A histidine on a loop, just ahead of a helix, marks the binding site on this HPr domain-containing protein from Thermodesulfobacteriota. An arginine lies nearby, and another helix offers a largely hydrophobic surface. The binder is a nanobody. All structures and binding effects described here come from computation, and none has been measured.

Target sequence: MLKEKVIIENELGLHARPAAKLAEVARRFKARVYLKKGSRTAEASSILDVLTLACQKGSTVEIWAEGEEAERALKEIITLLRSKAP

Starting nanobody: QLQLQESGPGLVKPSETLSLTCTVSGGSVSTGGSESSWIRQPPGKGLEWIGHILSSGSTDYNPSLKNRVTISVDTSKNQFSLKLSSVTAADTAVYYCARLDLGGDGDFSRGQGTLVTVSS

The two are predicted to dock like this:
Amino acid sequence: MLKEKVIIENELGLHARPAAKLAEVARRFKARVYLKKGSRTAEASSILDVLTLACQKGSTVEIWAEGEEAERALKEIITLLRSKAP
Amino acid sequence: QLQLQESGPGLVKPSETLSLTCTVSGGSVSTGGSESSWIRQPPGKGLEWIGHILSSGSTDYNPSLKNRVTISVDTSKNQFSLKLSSVTAADTAVYYCARLDLGGDGDFSRGQGTLVTVSS
């Protein structure tokens, strides 16, 4: 299990568009990826699950990855989450 | 707390326009810092983002839907809507409306989903 903390830089937070992109990226890898905010956990491949975190700009999110391609998945998802673009 | 409810025809003929409405209660569809979105799940497949409208009126759509999508807001009825033109059987799915409100500590609400079947 690999993990890393990231701060959400998107001006509108982790809203439905970046959540959809996150889910798309997470599905490319032989890995399961989870986002944690406080006590709440969401599977990255699920748009509706990710949205339940309601992350604003500046939110700290912990990313957990496990599986054959966990390291690659983690790196690409961190890059996505640090993006300020919608 | 917000409640969202999808409404519209459950059956649409190929080549016609799929039209759904999401009614928002317990809050305003036009609240600043909010996102109103449509998401769908085709049978046996994962969830797919259709598009959104922000409180500013700005829209953005999934490019895979090739400009067939229009999302709009009716503030007088506290609703937002989806139109998907030129439908085929591939557009059969459970359709969800969703609202993300990032004021305060953040809040997320969604409807229960409505099945729309595209069939002749």

Residues are numbered sequentially along each chain, not by an antibody scheme. Initially, the binder's Glu35 hydrogen-bonds to that histidine, His15, and its Asp60 pairs with target Arg17. Framework residues cover target Ile47 and Leu48, while the CDR3 loop reaches from target Leu51 to Gln56. Each variant is built on and compared with the template, meaning the best design so far.

## Variant 1: H52W/L100V

In the binder, His52 of CDR2 grazes target His15, and Leu100 of CDR3 rests against His15 and Ala54. With H52W/L100V, predicted affinity falls. No reliable pose emerges. Valine may be too short to replace leucine, or tryptophan may crowd the target histidine, but the pair does not separate these effects.

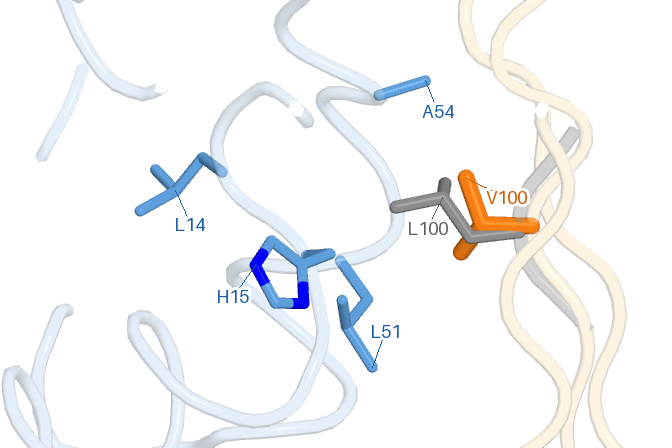
L100V is laid onto the template's pose near target Leu14, His15, Leu51 and Ala54, with the old side chain gray, the new one orange and target residues blue. Throughout, dashed lines are the polar contacts of just the one model drawn; the text counts only contacts that most of the models share.

## Variant 2: D107E/F108Y

D107E lengthens a CDR3 side chain that just reaches target Ala54, and F108Y adds a hydroxyl to a ring lying on target Leu51 and Thr52. The variant is a far poorer predicted binder and cannot be placed with confidence. Burying a hydroxyl against a mostly nonpolar helix may be costly, although the glutamate could contribute.

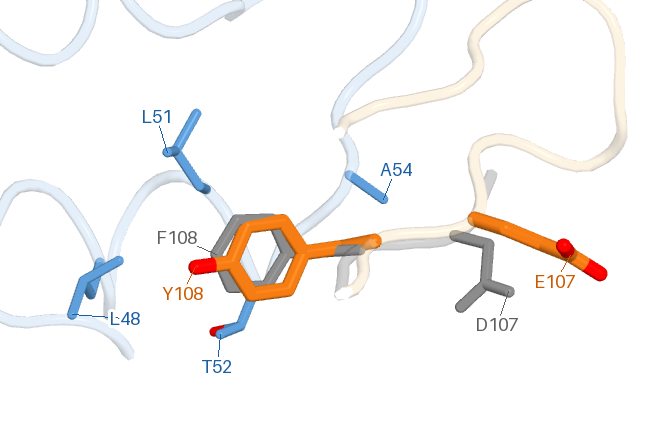
D107E/F108Y is shown with target Leu48, Leu51, Thr52 and Ala54.

## Variant 3: D60Q

Asp60, in the binder's CDR2, forms a salt bridge with target Arg17, and D60Q replaces it with a longer, neutral amide. The modelled interaction gets weaker, and the pose becomes uncertain. Glutamine can hydrogen-bond but cannot balance arginine's charge, which suggests that the ion pair matters.

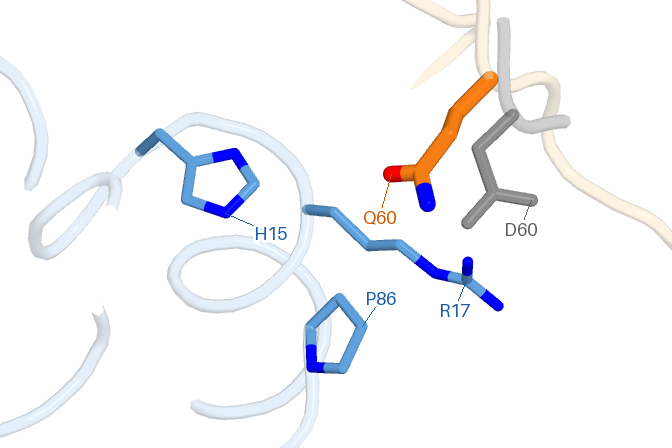
D60Q appears beside target His15, Arg17 and Pro86.

## Variant 4: D60W/L100T

D60W puts an indole in place of the acid facing target Arg17, while L100T shortens the side chain on target His15 and Ala54. Predicted affinity falls sharply, leaving no dependable pose. Losing both a charge pair and hydrophobic reach is a plausible cause, though each mutation's share is unknown.

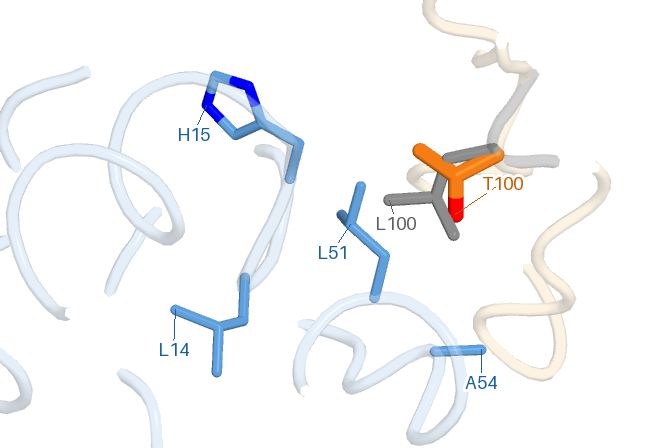
L100T is overlaid on the template's pose among target Leu14, His15, Leu51 and Ala54.

## Variant 5: D107S

The binder's Asp107 only brushes target Ala54, and D107S makes it small and neutral. This is a better predicted binder and becomes the template. Serine touches Ala54 just as lightly, but binder Leu102 trades its contact with target Leu12 for one with Ala54. Removing the charge may let CDR3 settle differently, or lower the cost of shedding water at the rim of the interface.

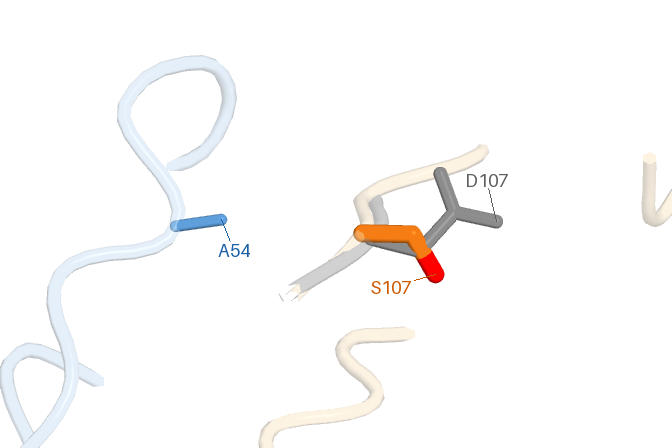
D107S is drawn next to target Ala54.

## Variant 6: L102Y/G106F

L102Y/G106F introduces aromatic rings into CDR3. Leu102 lies against target Ala54 and Gln56, its backbone hydrogen-bonded to the latter, and Gly106 skims the same residues. The modelled interaction gets much weaker, with no trustworthy pose. A large ring may not fit where glycine sat, but the tyrosine's effect cannot be separated out.

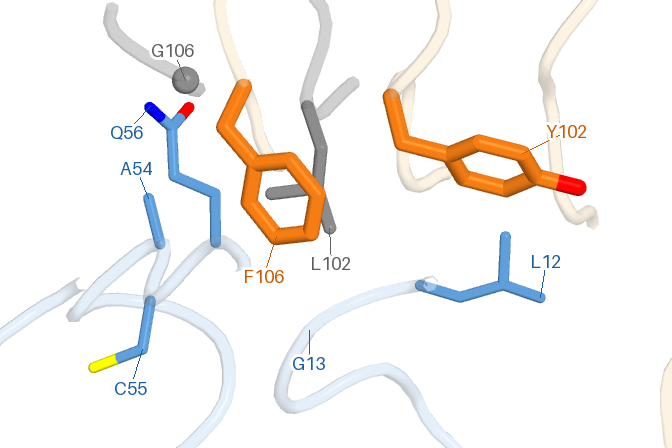
L102Y/G106F is shown with target Leu12, Gly13, Ala54, Cys55 and Gln56.

## Variant 7: E35L/F108L

Glu35, in CDR1, hydrogen-bonds to target His15 and the backbone of Ala16, while binder Phe108 covers target Leu51 and Thr52. When both become leucine, predicted affinity falls steeply and the binder's placement is unclear. Leucine's side chain cannot form glutamate's hydrogen bonds and offers less surface than phenylalanine, so either loss could be responsible.

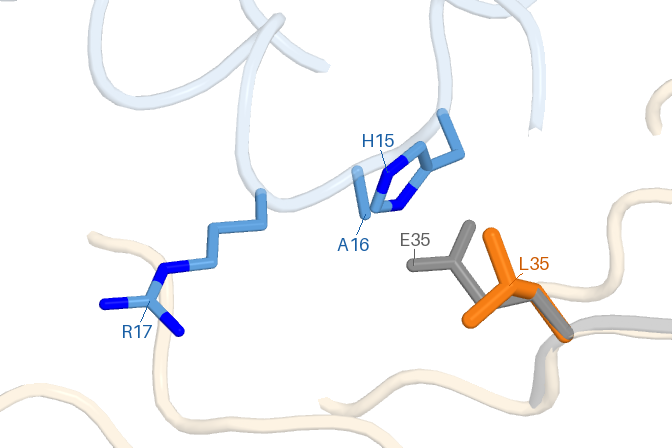
E35L is superimposed on the template's pose beside target His15, Ala16 and Arg17.

## Variant 8: G103K/G106P

G103K/G106P replaces two CDR3 glycines, both in marginal contact with target Gln56, and Gly106 also with Ala54. Predicted affinity rises, and both mutations join D107S in the template. Pro106 now sits against Gln56, Lys103 has no lasting target contact, and binder Gly104 loses its backbone hydrogen bond to Gln56. Proline's packing and a less flexible loop may outweigh that loss, though neither mutation can be credited alone.

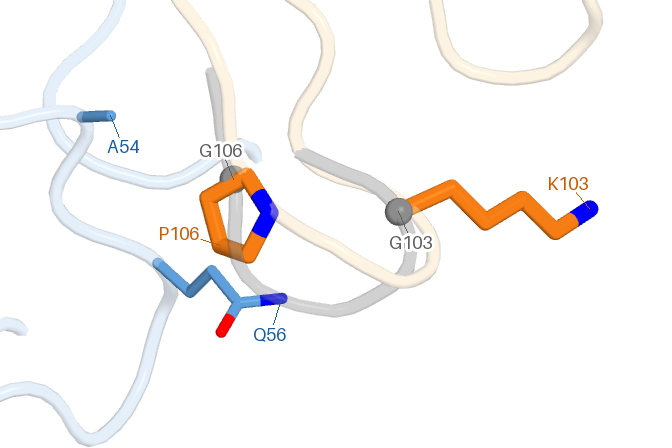
G103K/G106P appears with target Ala54 and Gln56.

## Variant 9: S107L

S107L puts a larger, nonpolar side chain where the binder's serine grazes target Ala54. The result is a poorer predicted binder. Leucine makes only the same glancing contact, so it probably adds hydrophobic bulk with nowhere to bury it.

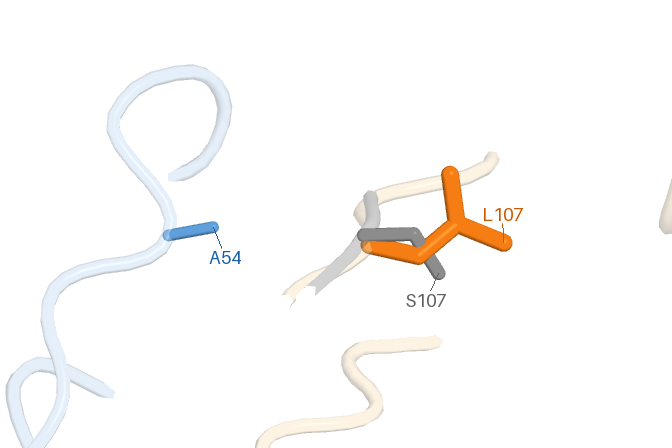
S107L is shown beside target Ala54.

## Variant 10: S37M/D101R

Ser37, in CDR1, scarcely reaches target Ala16, and Asp101, in CDR3, has no consistent partner on the target. With S37M/D101R the modelled interaction gets stronger, and both mutations are kept. Met37 spans target Ala16 and Leu51. Other contacts appear too: binder Trp49 with target Ile47, binder His52 with target Ala16, and binder Leu102 with target Leu14. Flexible, nonpolar methionine plausibly fills a gap between the helices. Arg101 finds no steady contact, but an indirect contribution remains possible.

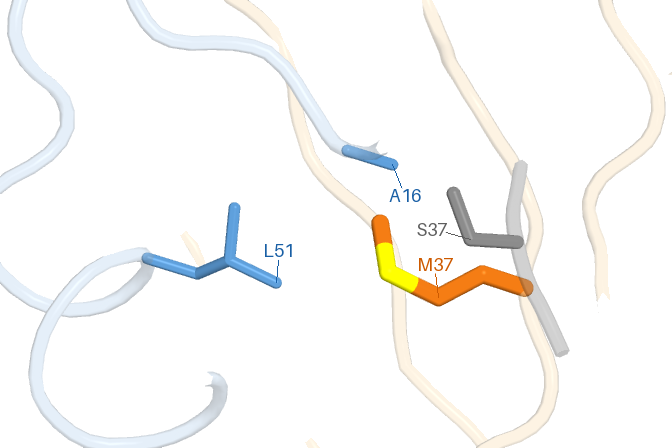
S37M is drawn with target Ala16 and Leu51.

## Variant 11: K103I/P106V

K103I/P106V places branched hydrophobic residues at binder Lys103, which has no regular target contact, and Pro106, which leans on target Gln56. Predicted affinity falls. Ile103 also fails to engage the target, and Val106 meets Ala54 instead of Gln56. The loop may miss proline's constraint, or isoleucine may be less suited than lysine to a position away from the target.

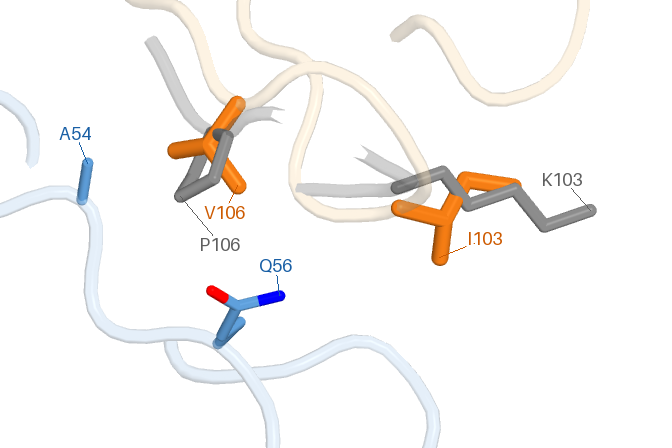
K103I/P106V appears near target Ala54 and Gln56.

## Variant 12: D105P/F108L

In the template's CDR3, Asp105 makes no persistent target contact, while Phe108 now lies across target Leu48, Leu51 and Thr52. D105P/F108L gives a much poorer predicted binder. Leu108 retains only Leu51, and binder Leu47, Tyr96 and Leu102 lose target Ser46, Leu48 and Gly13, respectively. Pro105 brushes target Gln56, and Pro106 gains Ala54. Reduced coverage of the helix is a likely cause, although the added proline may also strain the loop.

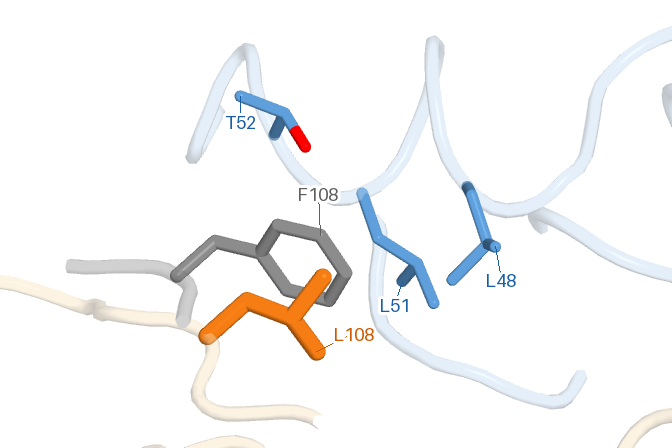
F108L is shown against target Leu48, Leu51 and Thr52.

## Variant 13: L102W

The binder's Leu102 now touches target Gly13, Leu14, His15, Ala54, Cys55 and Gln56, and L102W enlarges it to tryptophan. Predicted affinity rises, making this the template. Trp102 rests on target Leu12 and hydrogen-bonds through its backbone to Gln56. Binder Leu54 also gains Leu12, while binder Leu47 and Tyr96 lose target Ser46 and Leu48. Covering the hydrophobic Leu12 with a broad indole, together with the hydrogen bond, may be worth more than the contacts given up.

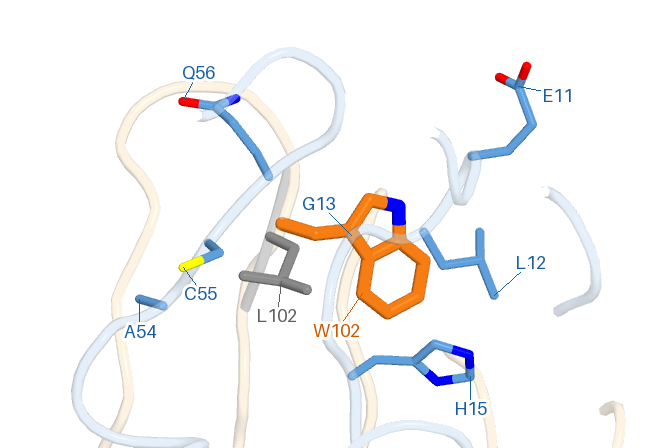
L102W is drawn among target Glu11, Leu12, Gly13, His15, Ala54, Cys55 and Gln56.

## Variant 14: F108Y

F108Y, this time alone, adds a hydroxyl to the binder ring covering target Leu48, Leu51 and Thr52. The modelled interaction gets far weaker, and no convincing pose remains. The patch probably offers the hydroxyl neither room nor a hydrogen-bond partner. This mutation could therefore account for the result of variant 2, although the template there differs.

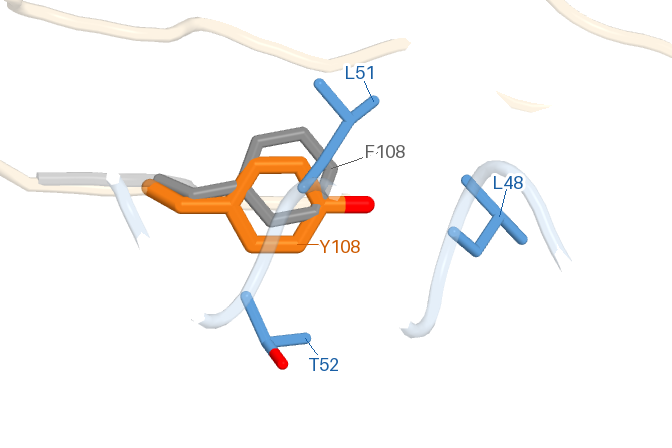
F108Y appears with target Leu48, Leu51 and Thr52.

## Variant 15: P106W/F108M

P106W/F108M alters both the binder proline on target Ala54 and Gln56 and the phenylalanine on Leu48, Leu51 and Thr52. Predicted affinity falls by a wide margin, and the pose is too uncertain to reveal new contacts. Methionine lacks the ring's flat face, and tryptophan exchanges a backbone constraint for bulk, so both may contribute.

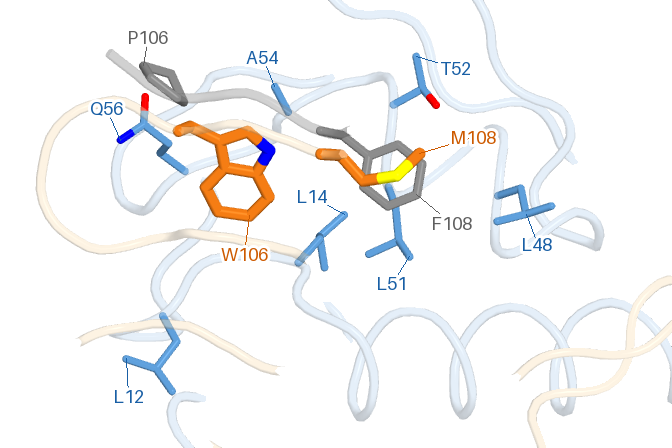
P106W/F108M is shown with target Leu12, Leu14, Leu48, Leu51, Thr52, Ala54 and Gln56.

## Variant 16: P106Y

P106Y substitutes tyrosine for the CDR3 proline that contacts target Ala54 and Gln56. The variant is a far poorer predicted binder. Tyr106 nevertheless hydrogen-bonds to the backbone of target Leu12 and touches Gly13, Ala54, Cys55 and Gln56, and binder Tyr96 regains target Leu48. Meanwhile, binder Leu54 and Leu100 lose target Leu12 and Ala54, respectively, and Trp102 loses its backbone hydrogen bond to Gln56. Tyrosine seems to win its contacts by displacing more useful ones.

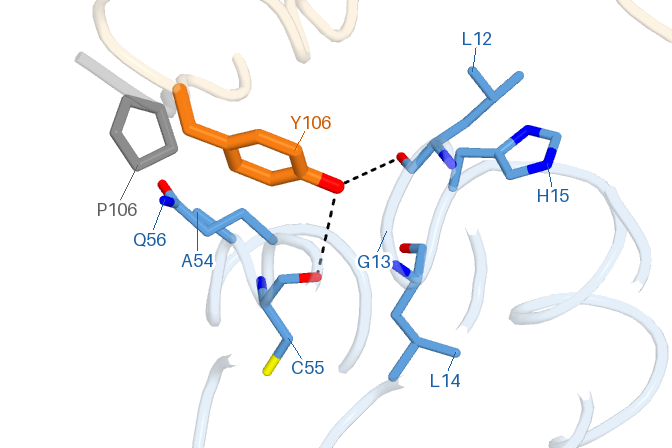
P106Y is drawn beside target Leu12, Gly13, Leu14, His15, Ala54, Cys55 and Gln56.

## What the target asks of a binder

The best design is variant 13, which carries S37M/D101R/L102W/G103K/G106P/D107S. It is a far better predicted binder than the starting nanobody, and its interface is modelled with confidence.

Final sequence: QLQLQESGPGLVKPSETLSLTCTVSGGSVSTGGSESMWIRQPPGKGLEWIGHILSSGSTDYNPSLKNRVTISVDTSKNQFSLKLSSVTAADTAVYYCARLRWKGDPSFSRGQGTLVTVSS

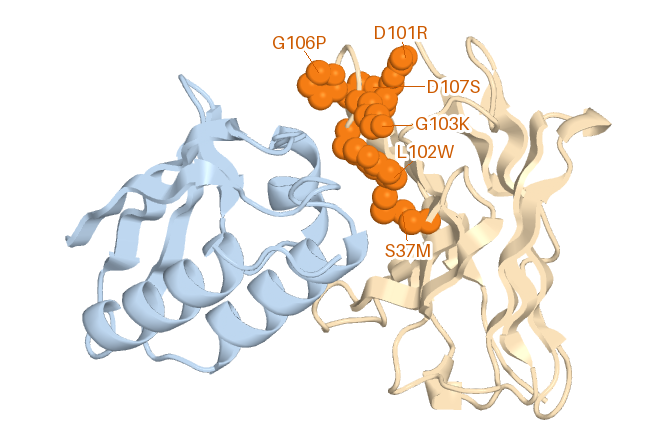
The final complex shows the target in pale blue and the binder in pale orange, with side chains that differ from the start as orange spheres.

The predictions favor acidic partners for the polar part of the site: binder Glu35 for target His15 and the Ala16 backbone, and binder Asp60 for target Arg17. Of these, only Asp60 is tested by a single mutation.

Over the helices they favor nonpolar coverage. Binder Phe108 lies on target Leu48, Leu51 and Thr52, and binder Met37, introduced alongside Arg101, bridges target Ala16 and Leu51. The framework's Ile39, Leu47, Trp49 and Arg110 together cover target Ile47 and Leu48, with Trp49 extending to Ala16, Arg17 and Ala20.

Against the target's loops, the preferred CDR3 has leucine at 100 for His15 and Ala54, tryptophan at 102 for Leu12, compact proline at 106 for Ala54 and Gln56, and small, neutral serine at 107.

The predictions argue against a hydroxyl on the binder's ring at 108, a neutral amide at 60, tyrosine at 106 and leucine at 107. Shorter side chains at 100, nonaromatic ones at 108, other aromatics at 106 and leucine at 35 also fare poorly, though only paired mutations test them. Throughout, a larger side chain appears to help when it reaches uncovered hydrophobic surface without dislodging its neighbors' most useful contacts.